The target is a DUF3237 family protein from Bacillales.

Target sequence: MPKLLYKISGRFVKIDEIGNIPGGERKNFHFMGDCEGEQLKGTLRGVDYALTKDGTVHIHIHELFTTDQGEKITIERNGHSLPSEDPDMILLEGTGRAGTGSSRLAWLNEVPIVWKAWINRKDVHFSAEVYHS

Starting antibody Fv, with heavy (HC) and light (LC) chains each numbered sequentially: VH: QVQLVQSGAEVKKPGASVKVSCKASGYSSTIYFIHWVRQAPGQGLEWMGRILIISGKAKYAPRLQDRVTMTRDTSTSTVYMELSSLRSEDTAVYYCASFLAKRDYWGQGTTVTVSS VL: DVVMTQSPLSLPVTLGQPASISCKSSQSLLRSNGINYLNWFQQRPGQSPRRLIYQASNRSPGVPDRFSGSGSGTDFTLKISRVEAEDVGVYYCLQLAHFPRLFGQGTRLEIK

Backbone model:
């Protein structure tokens, strides 16, 4: 079973509206968040280089997690939107990898991650859960 | 494979409460909501409410709102539906279900009989 | 509340012939994202329901292609192109566009 690494309580802070490009509609979502987990507490910031094609949002995230101890973790996530039964919710899932120079957290360099996220269309806030796969 | 497995049949008297459990017997990233649906003998399906797993927030059918509570226990991958102040018309098979994404999952149903 | 009306409520059909079931809602199920939030379910005798169609027209995995869904807004149809013996049961539509979620009354399909 995947083990929960941390939860994200986040918000979008800026949107770059690129428009239609070859392959779909591009928007870059800049976000910040607070993270809670047993070994991984801190803040993050990042950008989702989202591409919408044929009704599916394709997710590509680069983010920086800074732990409460000041350790820095780079995280790259890829994913996609799911058909949602609730018209007010955007549901996302995907995979990812982390990297860090921290000796305490070096085990993160060996761990593939999976994640899921929830966005209420009426809100700038999102929630996510990130797992050791 | 993901399965939704419900607790066993219950026989209750009017005025009592019943709590039905629904456990995911595998892990699936595609289960975001659990709906509760009931079916009285010879009747159609009635939507009772749903719970969002990540937050534990539920929304209930207005007709049942004062008597129904849905909760979850993430450590056991289990959702609960509790119906209080039972009446004979609450006699039904109670289902839990997930409709998210392309695949749906249904519990096997839990028969609740309310008799004087 | 949205009112969901199915017709017919009883549908006797000859094996191998088509069947058609209507579901109408008192309010549009088409949301601003262009999606109709209507599902179709089948309940065989003695079994839990299963979903046949989601978002008005998409077949769920494992559902035979003789089942199709169509319609938009307030009027929706489930069609079975060639009824088989295993299709006996009750068919329900469910709207997910508005709160509370509501099922239609059901359509009982029987073989003549």
């Amino acid at each position: 079973m995947p083990k929960l690494l941390y939860k994200i309580s986040g918000r979008f802070v800026k949107i770059d509206e690129i428009g239609n490009i070859p392959g779909g509609e591009r928007k870059n979502f800049h976000f910040m968040g607070d993270c809670e987990g047993e070994q991984l507490k801190g803040t993050l910031r990042g950008v989702d280089y989202a591409l919408t094609k044929d009704g599916t949002v394709h997710i590509h995230i680069h983010e920086l997690f800074t732990t409460d101890q000041g350790e820095k973790i780079t995280i790259e996530r890829n994913g996609h939107s799911l058909p949602s039964e609730d018209p007010d919710m955007i549901l996302l899932e995907g995979t990812g990898r982390a990297g860090t120079g921290s000796s305490r957290l070096a085990w993160l360099n060996e761990v593939p991650i999976v994640w899921k996220a929830w966005i209420n269309r009426k809100d700038v806030h999102f929630s996510a859960e990130v797992y050791h796969s | 494979q993901v399965q939704l497995v419900q607790s066993g049949a219950e026989v209750k008297k009017p005025g009592a409460s019943v709590k039905v459990s629904c456990k995911a017997s595998g892990y699936s990233s595609t289960i975001y909501f659990i709906h509760w649906v009931r079916q009285a003998p010879g009747q159609g399906l009635e939507w009772m409410g749903r719970i969002l797993i990540i937050s534990g927030k539920a929304k209930y059918a207005p007709r049942l709102q004062d008597r129904v509570t849905m909760t979850r226990d993430t450590s056991t991958s289990t959702v609960y539906m509790e119906l209080s102040s039972l009446r004979s018309e609450d006699t039904a098979v109670y289902y839990c279900a997930s409709f998210l994404a392309k695949r749906d999952y249904w519990g096997q149903g839990t028969t609740v009989t309310v008799s004087s | 509340d949205v009112v969901m009306t199915q017709s017919p409520l009883s549908l006797p059909v000859t094996l191998g012939q088509p069947a058609s079931i209507s579901c109408k809602s008192s309010q549009s199920l088409l949301r601003s994202n262009g999606i109709n939030y209507l599902n179709w379910f089948q309940q065989r005798p003695g079994q839990s329901p299963r979903r046949l169609i989601y978002q008005a027209s998409n077949r769920s995995p494992g559902v035979p292609d003789r089942f199709s869904g169509s319609g938009s807004g307030t009027d929706f149809t489930l069609k079975i192109s060639r009824v088989e013996a295993e299709d006996v049961g009750v068919y329900y539509c469910l709207q997910l566009a508005h709160f509370p979620r509501l099922f239609g009354q059901g359509t009982r399909l029987e073989i003549k």

All structures and binding effects described here come from computation, and none has been measured.

The first mutant carries HC Y32R, in CDR-H1. HC Tyr32 lies against the target's Leu82, Leu91 and Lys116 and hydrogen-bonds to the backbone of its Leu92. The predicted consequence for complex formation is a gain, and the mutant becomes the parent sequence, the best design so far and the basis for further swaps. HC Arg32 keeps both leucine contacts but gives up Lys116 and the hydrogen bond, while HC Phe33 now reaches target Met89. The flexible arginine stem may let the loop settle differently, although the contacts do not clearly explain the gain.

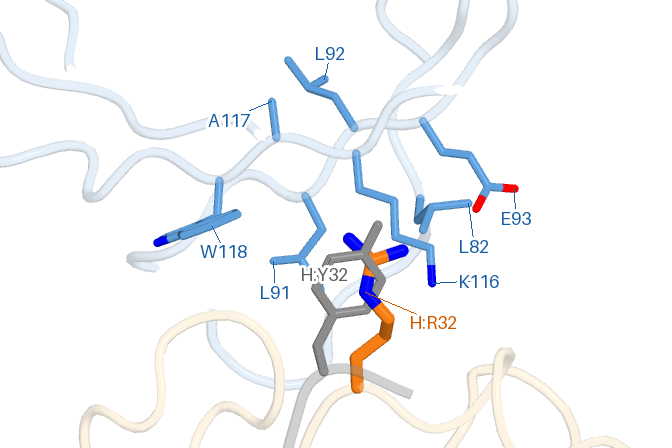
HC Y32R near target Leu82, Leu91, Leu92 and Lys116, with the old side chain in gray, the new one in orange and target residues in blue. Here and below, any dashes link polar atoms that lie close in one sampled model; only those that persist from model to model count as bonds in the text.

HC R32I replaces the arginine that rests on target Leu82 and Leu91. The swap is predicted to be strongly unfavorable for binding, and the parent sequence stays. No reliable binding pose emerges. Although isoleucine is a natural chemical match for leucines, its branch next to the backbone may fit this loop poorly.

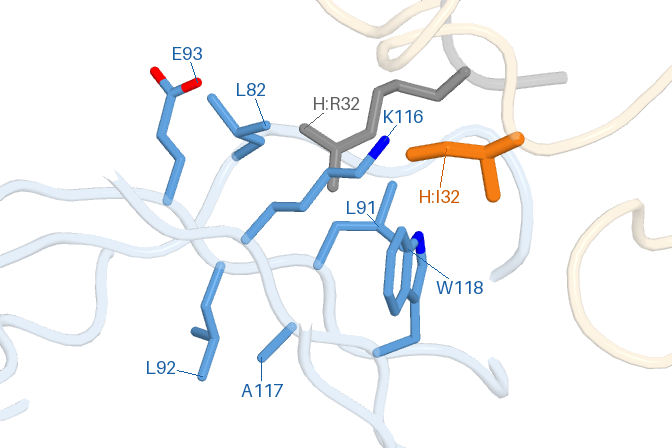
HC R32I beside target Leu82, Leu91 and Lys116.

The next mutant is HC S29G + F99H + A101Y. HC Ser29 grazes target Lys116, while in CDR-H3, HC Phe99 contacts Glu85 and HC Ala101 contacts Pro83. This variant is expected to associate far less readily than the parent sequence and is dropped. Its position on the target is uncertain. A tyrosine could crowd Pro83 and a glycine could loosen CDR-H1, but the effects of the swaps cannot be separated.

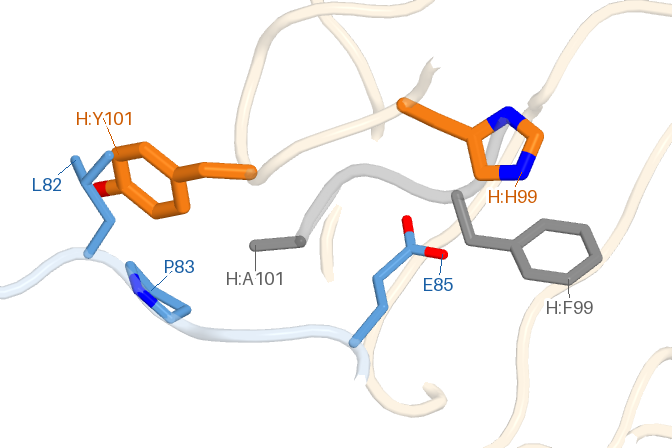
HC F99H and A101Y with target Leu82, Pro83 and Glu85.

HC R32L + I54D + A101F alters all three heavy-chain loops. HC Arg32 touches target Leu82 and Leu91, HC Ile54 sits against Lys116, Trp118 and Glu129, and HC Ala101 meets Pro83. Against the parent sequence, the combination is predicted to leave a much poorer binder, and it is discarded. The complex cannot be modelled with confidence. An aspartate near Glu129 would bring like charges together and remove nonpolar cover from Trp118, though either of the other swaps could also be responsible.

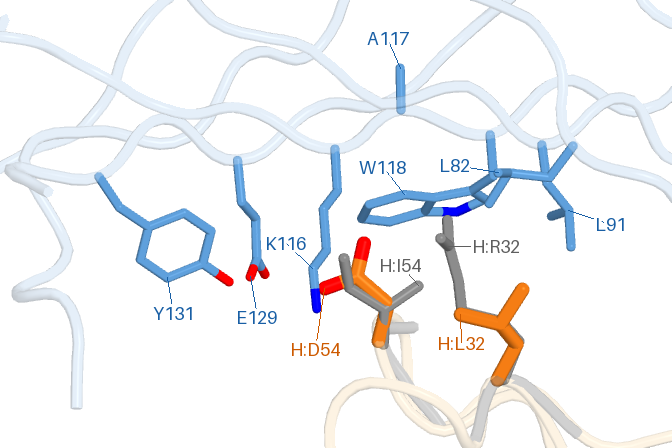
HC R32L and I54D, superposed on the parent pose, near target Leu82, Leu91, Trp118 and Glu129.

HC F33L changes a CDR-H1 ring that lies across target Glu85, Asp86 and Met89. The computed effect on complex formation is a large loss, so HC Phe33 is retained. No dependable pose is found. Since the swap stands alone and preserves hydrophobicity, the site probably needs the broad, flat face of the ring to span this target loop.

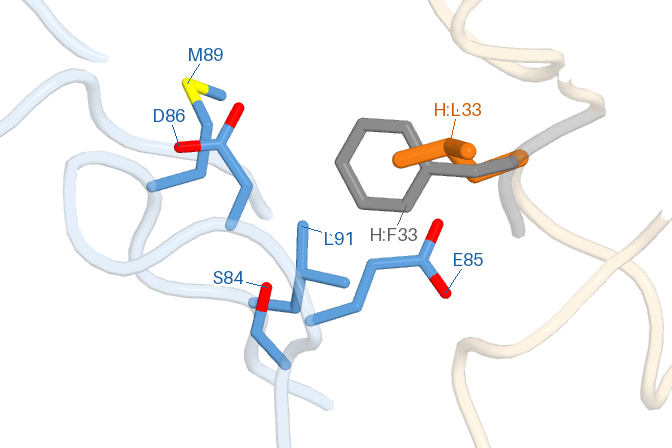
HC F33L, superposed on the parent pose, beside target Glu85, Asp86 and Met89.

HC S29T + F99W is combined with LC Y37M. HC Ser29 has only a marginal contact with target Lys116, HC Phe99 touches Glu85, and LC Tyr37, in CDR-L1, lies against Glu85 and Pro87. The set is predicted to be highly unfavorable for binding and is not kept. The mutant has no well-defined placement on the target. Aromatic rings stack well on proline, so removing the tyrosine may be costly, but the bulk of tryptophan near Glu85 is another candidate.

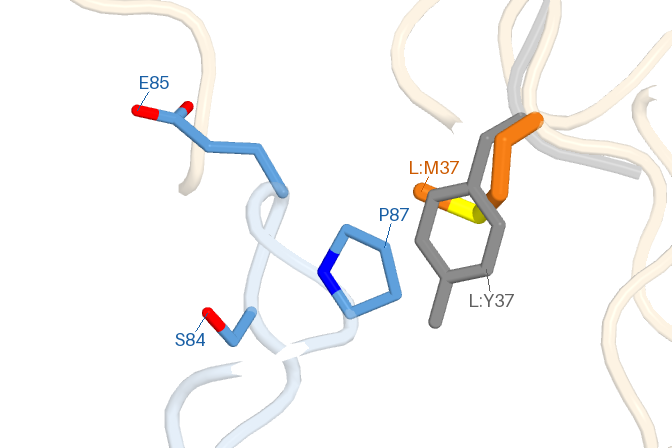
LC Y37M, superposed on the parent pose, near target Ser84, Glu85 and Pro87.

Another mutant joins HC L52I to LC R31Y + Y37F. HC Leu52 contacts target Trp118, LC Arg31 rests on Pro87 and forms a salt bridge with Asp88, and LC Tyr37 touches Glu85 and Pro87. The variant is expected to associate much less readily than the parent sequence, which stands. Again the model gives no trustworthy pose. Tyrosine cannot replace the charge pairing with Asp88, which is a plausible cause, though the two conservative swaps may also contribute.

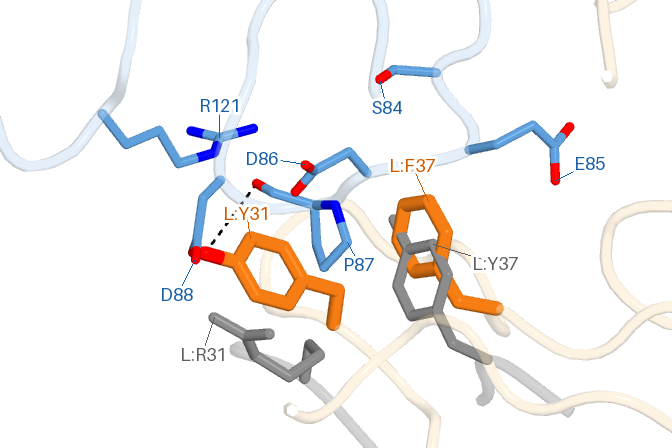
LC Y37F and R31Y alongside target Glu85, Pro87 and Asp88.

HC I31N changes a CDR-H1 residue that makes no consistent contact with the target. Relative to the parent sequence, the swap is predicted to give a much better binder, and it is carried forward. HC Asn31 nestles against target Leu91 and Lys116 and hydrogen-bonds to the backbones of Leu92 and Ala117. HC Leu52 gains a contact with Leu91 as HC Arg32 loses its own. The asparagine amide can both donate and accept hydrogen bonds, which likely lets it anchor the loop to exposed backbone on the target's strands.

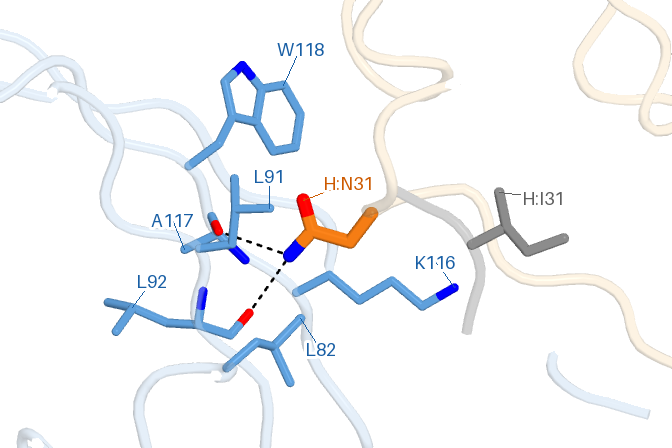
HC I31N, with the earlier binder superposed on the new pose, among target Leu91, Leu92, Lys116 and Ala117.

HC F99M replaces the CDR-H3 ring that contacts target Glu85. The prediction for complex formation is essentially no difference, and the parent sequence is unchanged. HC Met99 only brushes Glu85, suggesting that the ring's contact contributes little.

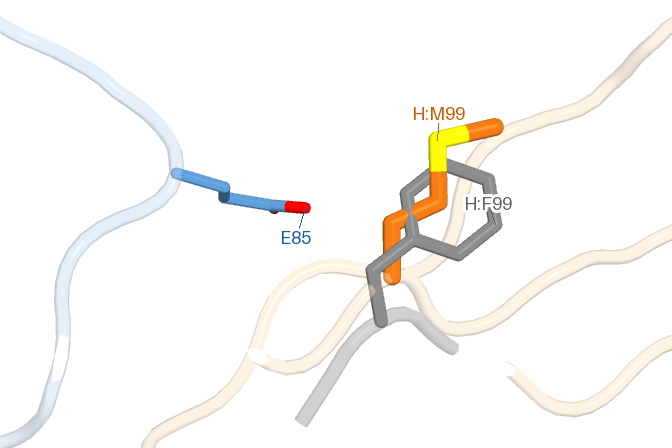
HC F99M next to target Glu85.

HC A101L enlarges the small side chain that meets target Pro83. The swap is predicted to be about neutral for binding and is not adopted. HC Leu101 keeps the same contact and finds no new partner. There appears to be room for a medium-sized aliphatic group here, but little to gain from it.

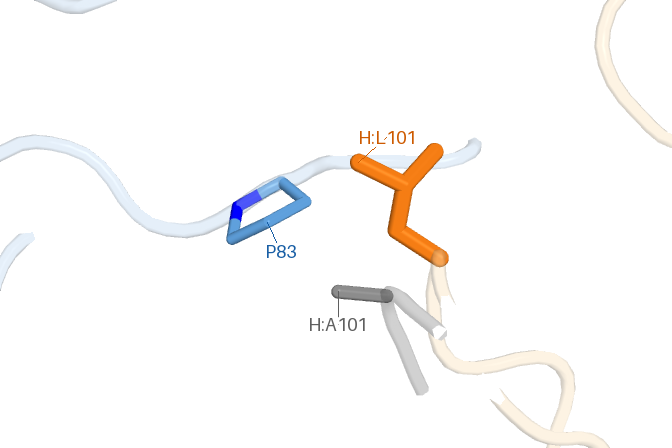
HC A101L next to target Pro83.

HC R32M revisits a position where the arginine now only grazes target Leu82. This variant is expected to associate about as readily as the parent sequence, so HC Arg32 remains. HC Met32 has no lasting contact with the target. With HC Asn31 holding the strands, the charge at this position seems dispensable, at least when the replacement is also long and flexible.

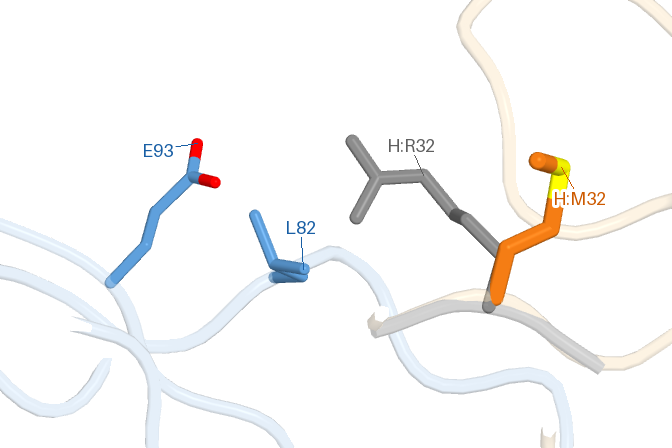
HC R32M near target Leu82 and Glu93.

HC I54A is combined with LC L96Y + R101H, both in CDR-L3. HC Ile54 covers target Lys116, Trp118 and Glu129, LC Leu96 lightly touches Glu85 and Pro87, and LC Arg101 forms a salt bridge with Asp86. The swaps are predicted to leave a far poorer binder than the parent sequence and are set aside. HC Ala54 keeps Lys116 and Trp118 but falls short of Glu129. LC Tyr96 now presses on Glu85, which LC Tyr37 no longer does, and LC His101 merely skims Glu85, with the Asp86 salt bridge gone. The lost charge pair and the reduced strand coverage are both plausible causes.

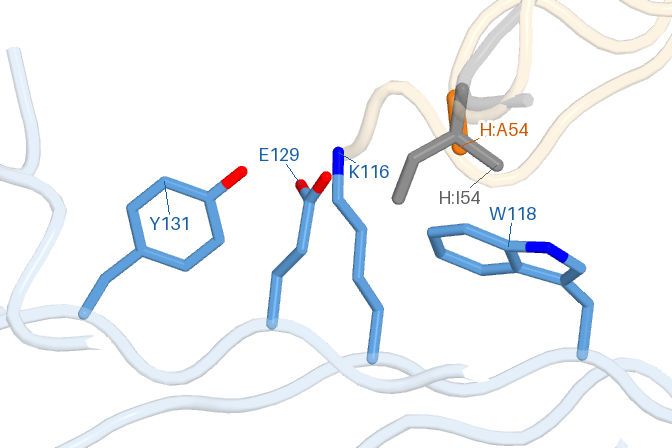
HC I54A facing target Lys116, Trp118, Glu129 and Tyr131.

HC T30N + L100Q is paired with LC S32D. HC Thr30 hydrogen-bonds to target Lys116, whereas HC Leu100 and LC Ser32 have no regular target partner. The computed result for complex formation is a gain, and this mutant becomes the parent sequence. HC Asn30 preserves the bond to Lys116, HC Gln100 makes a backbone hydrogen bond to Glu85, and LC Asp32 forms a salt bridge with Arg121. HC Ala101 loses its contact with Pro83, and LC Arg31 now lies close to the like charge of Arg121. The aspartate may help by pairing with Arg121 and offsetting that repulsion, but no single swap can be credited.

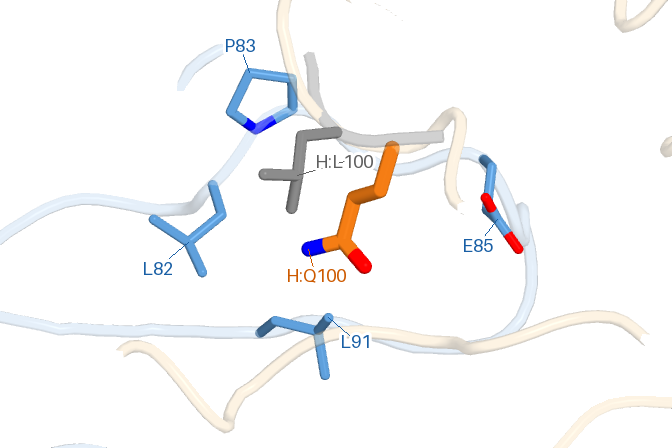
HC L100Q near target Leu82, Pro83, Glu85 and Leu91.

LC F99Q replaces a CDR-L3 ring that makes glancing contact with target Asp86. The swap is predicted to be roughly neutral for binding and is not carried forward. LC Gln99 makes no persistent contact, so the position is probably peripheral to the interface.

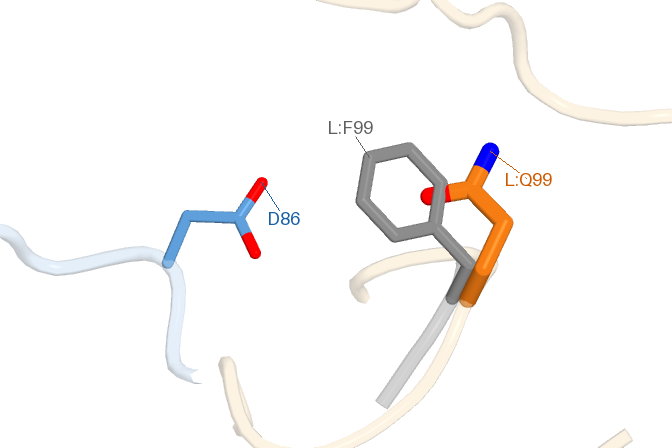
LC F99Q near target Asp86.

HC N31I restores the starting residue in place of an asparagine that touches target Leu82, Leu91 and Lys116 and hydrogen-bonds to the backbones of Leu92 and Ala117. The variant is expected to associate far less readily than the parent sequence, and HC Asn31 stays. HC Ile31 does not engage the target. HC Arg32 returns to Leu91 and HC Ala101 to Pro83, while HC Gln100 loses its bond to Glu85 and LC Arg31 is no longer close to Arg121. The reversal supports the inference that the amide's bonds to the strands set the pose and that the regained contacts cannot replace them.

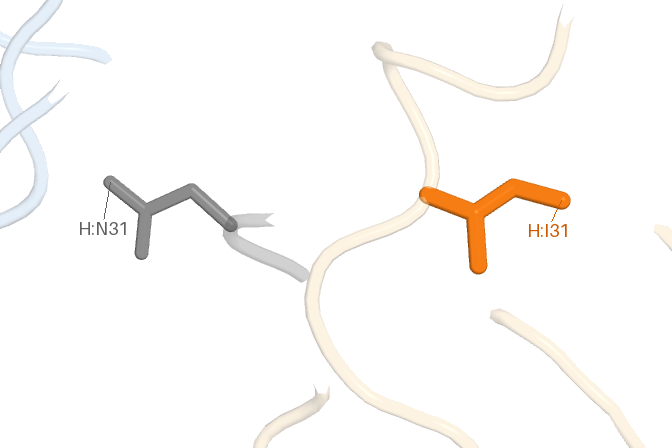
HC N31I, with the earlier binder superposed on the new pose and no target residue near enough to be drawn.

HC Q100R changes the residue that makes a backbone hydrogen bond to target Glu85. Against the parent sequence, the swap is predicted to leave binding about unchanged, and it is not kept. HC Arg100 finds no stable partner despite the acidic loop nearby. HC His35 stops packing against Glu85, and HC Ala101 regains Pro83. Either these changes offset one another or the hydrogen bond matters little.

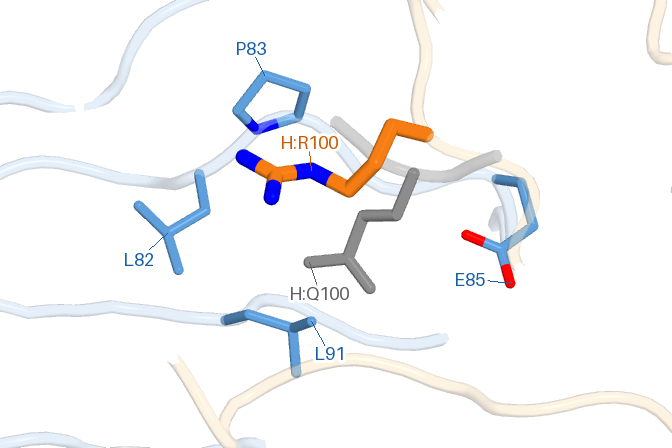
HC Q100R near target Leu82, Pro83, Glu85 and Leu91.

HC I54V is combined with LC R31L + A97Q. HC Ile54 lies against target Lys116, Trp118 and Glu129. LC Arg31 contacts Pro87, pairs with Asp88 and sits near Arg121, and LC Ala97 just reaches Pro87. The predicted consequence for complex formation is a large loss, and the parent sequence is retained. HC Val54 misses Glu129, LC Leu31 keeps only Pro87, and LC Gln97 remains marginal. HC Phe99 picks up a contact with Glu85, but LC Asp32 loses its salt bridge with Arg121. Losing the charge pairs with Asp88 and Arg121 probably outweighs any relief of repulsion, although the shorter valine may share the cost.

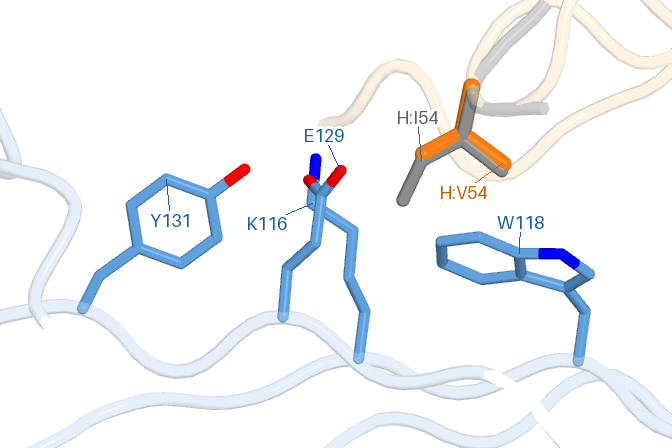
HC I54V facing target Lys116, Trp118, Glu129 and Tyr131.

The best design overall carries HC T30N + I31N + Y32R + L100Q and LC S32D. It is predicted to bind far better than the starting antibody, with a confidently modelled interface.

Final sequence: VH: QVQLVQSGAEVKKPGASVKVSCKASGYSSNNRFIHWVRQAPGQGLEWMGRILIISGKAKYAPRLQDRVTMTRDTSTSTVYMELSSLRSEDTAVYYCASFQAKRDYWGQGTTVTVSS VL: DVVMTQSPLSLPVTLGQPASISCKSSQSLLRDNGINYLNWFQQRPGQSPRRLIYQASNRSPGVPDRFSGSGSGTDFTLKISRVEAEDVGVYYCLQLAHFPRLFGQGTRLEIK

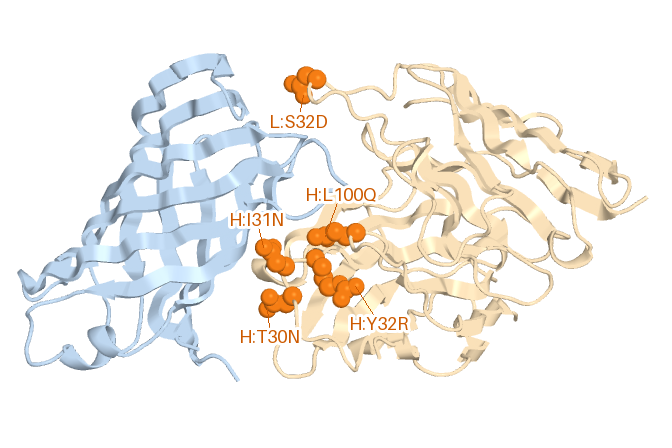
The whole final complex, with the target in pale blue, the binder in pale orange and the side chains that differ from the start as orange spheres.

On the target's strands, the predictions favor a small polar amide at HC 31 that can bond to the backbones of Leu92 and Ala117. This is the best-supported preference, having been tested alone in both directions. Beside it, HC Asn30 hydrogen-bonds to Lys116, HC Leu52 covers Leu91 and Trp118, HC Ser55 touches Trp118, and HC Ile54 extends across Trp118 to Glu129. At HC 32, arginine is favored over the starting tyrosine, and methionine does about as well once HC Asn31 is present.

On the target's acidic loop, the predictions favor aromatic rings surrounded by complementary charges. HC Phe33 spans Glu85, Asp86, Met89 and Leu91, LC Tyr37 lies on Glu85 and Pro87, and HC His35 hydrogen-bonds to Glu85. HC Arg50 and LC Arg101 pair with Asp86, LC Arg31 with Asp88, and LC Asp32 with the neighboring Arg121. HC 99, 100 and 101 and LC 99 each tolerate a single swap without predicted benefit.

The clearest things to avoid are isoleucine at HC 31 or 32 and leucine at HC 33. The predictions also disfavor shortening HC Ile54 or making it acidic, replacing LC Arg31, Tyr37 or Arg101, and placing an aromatic ring at HC 101, though these warnings rest only on mutants with several swaps.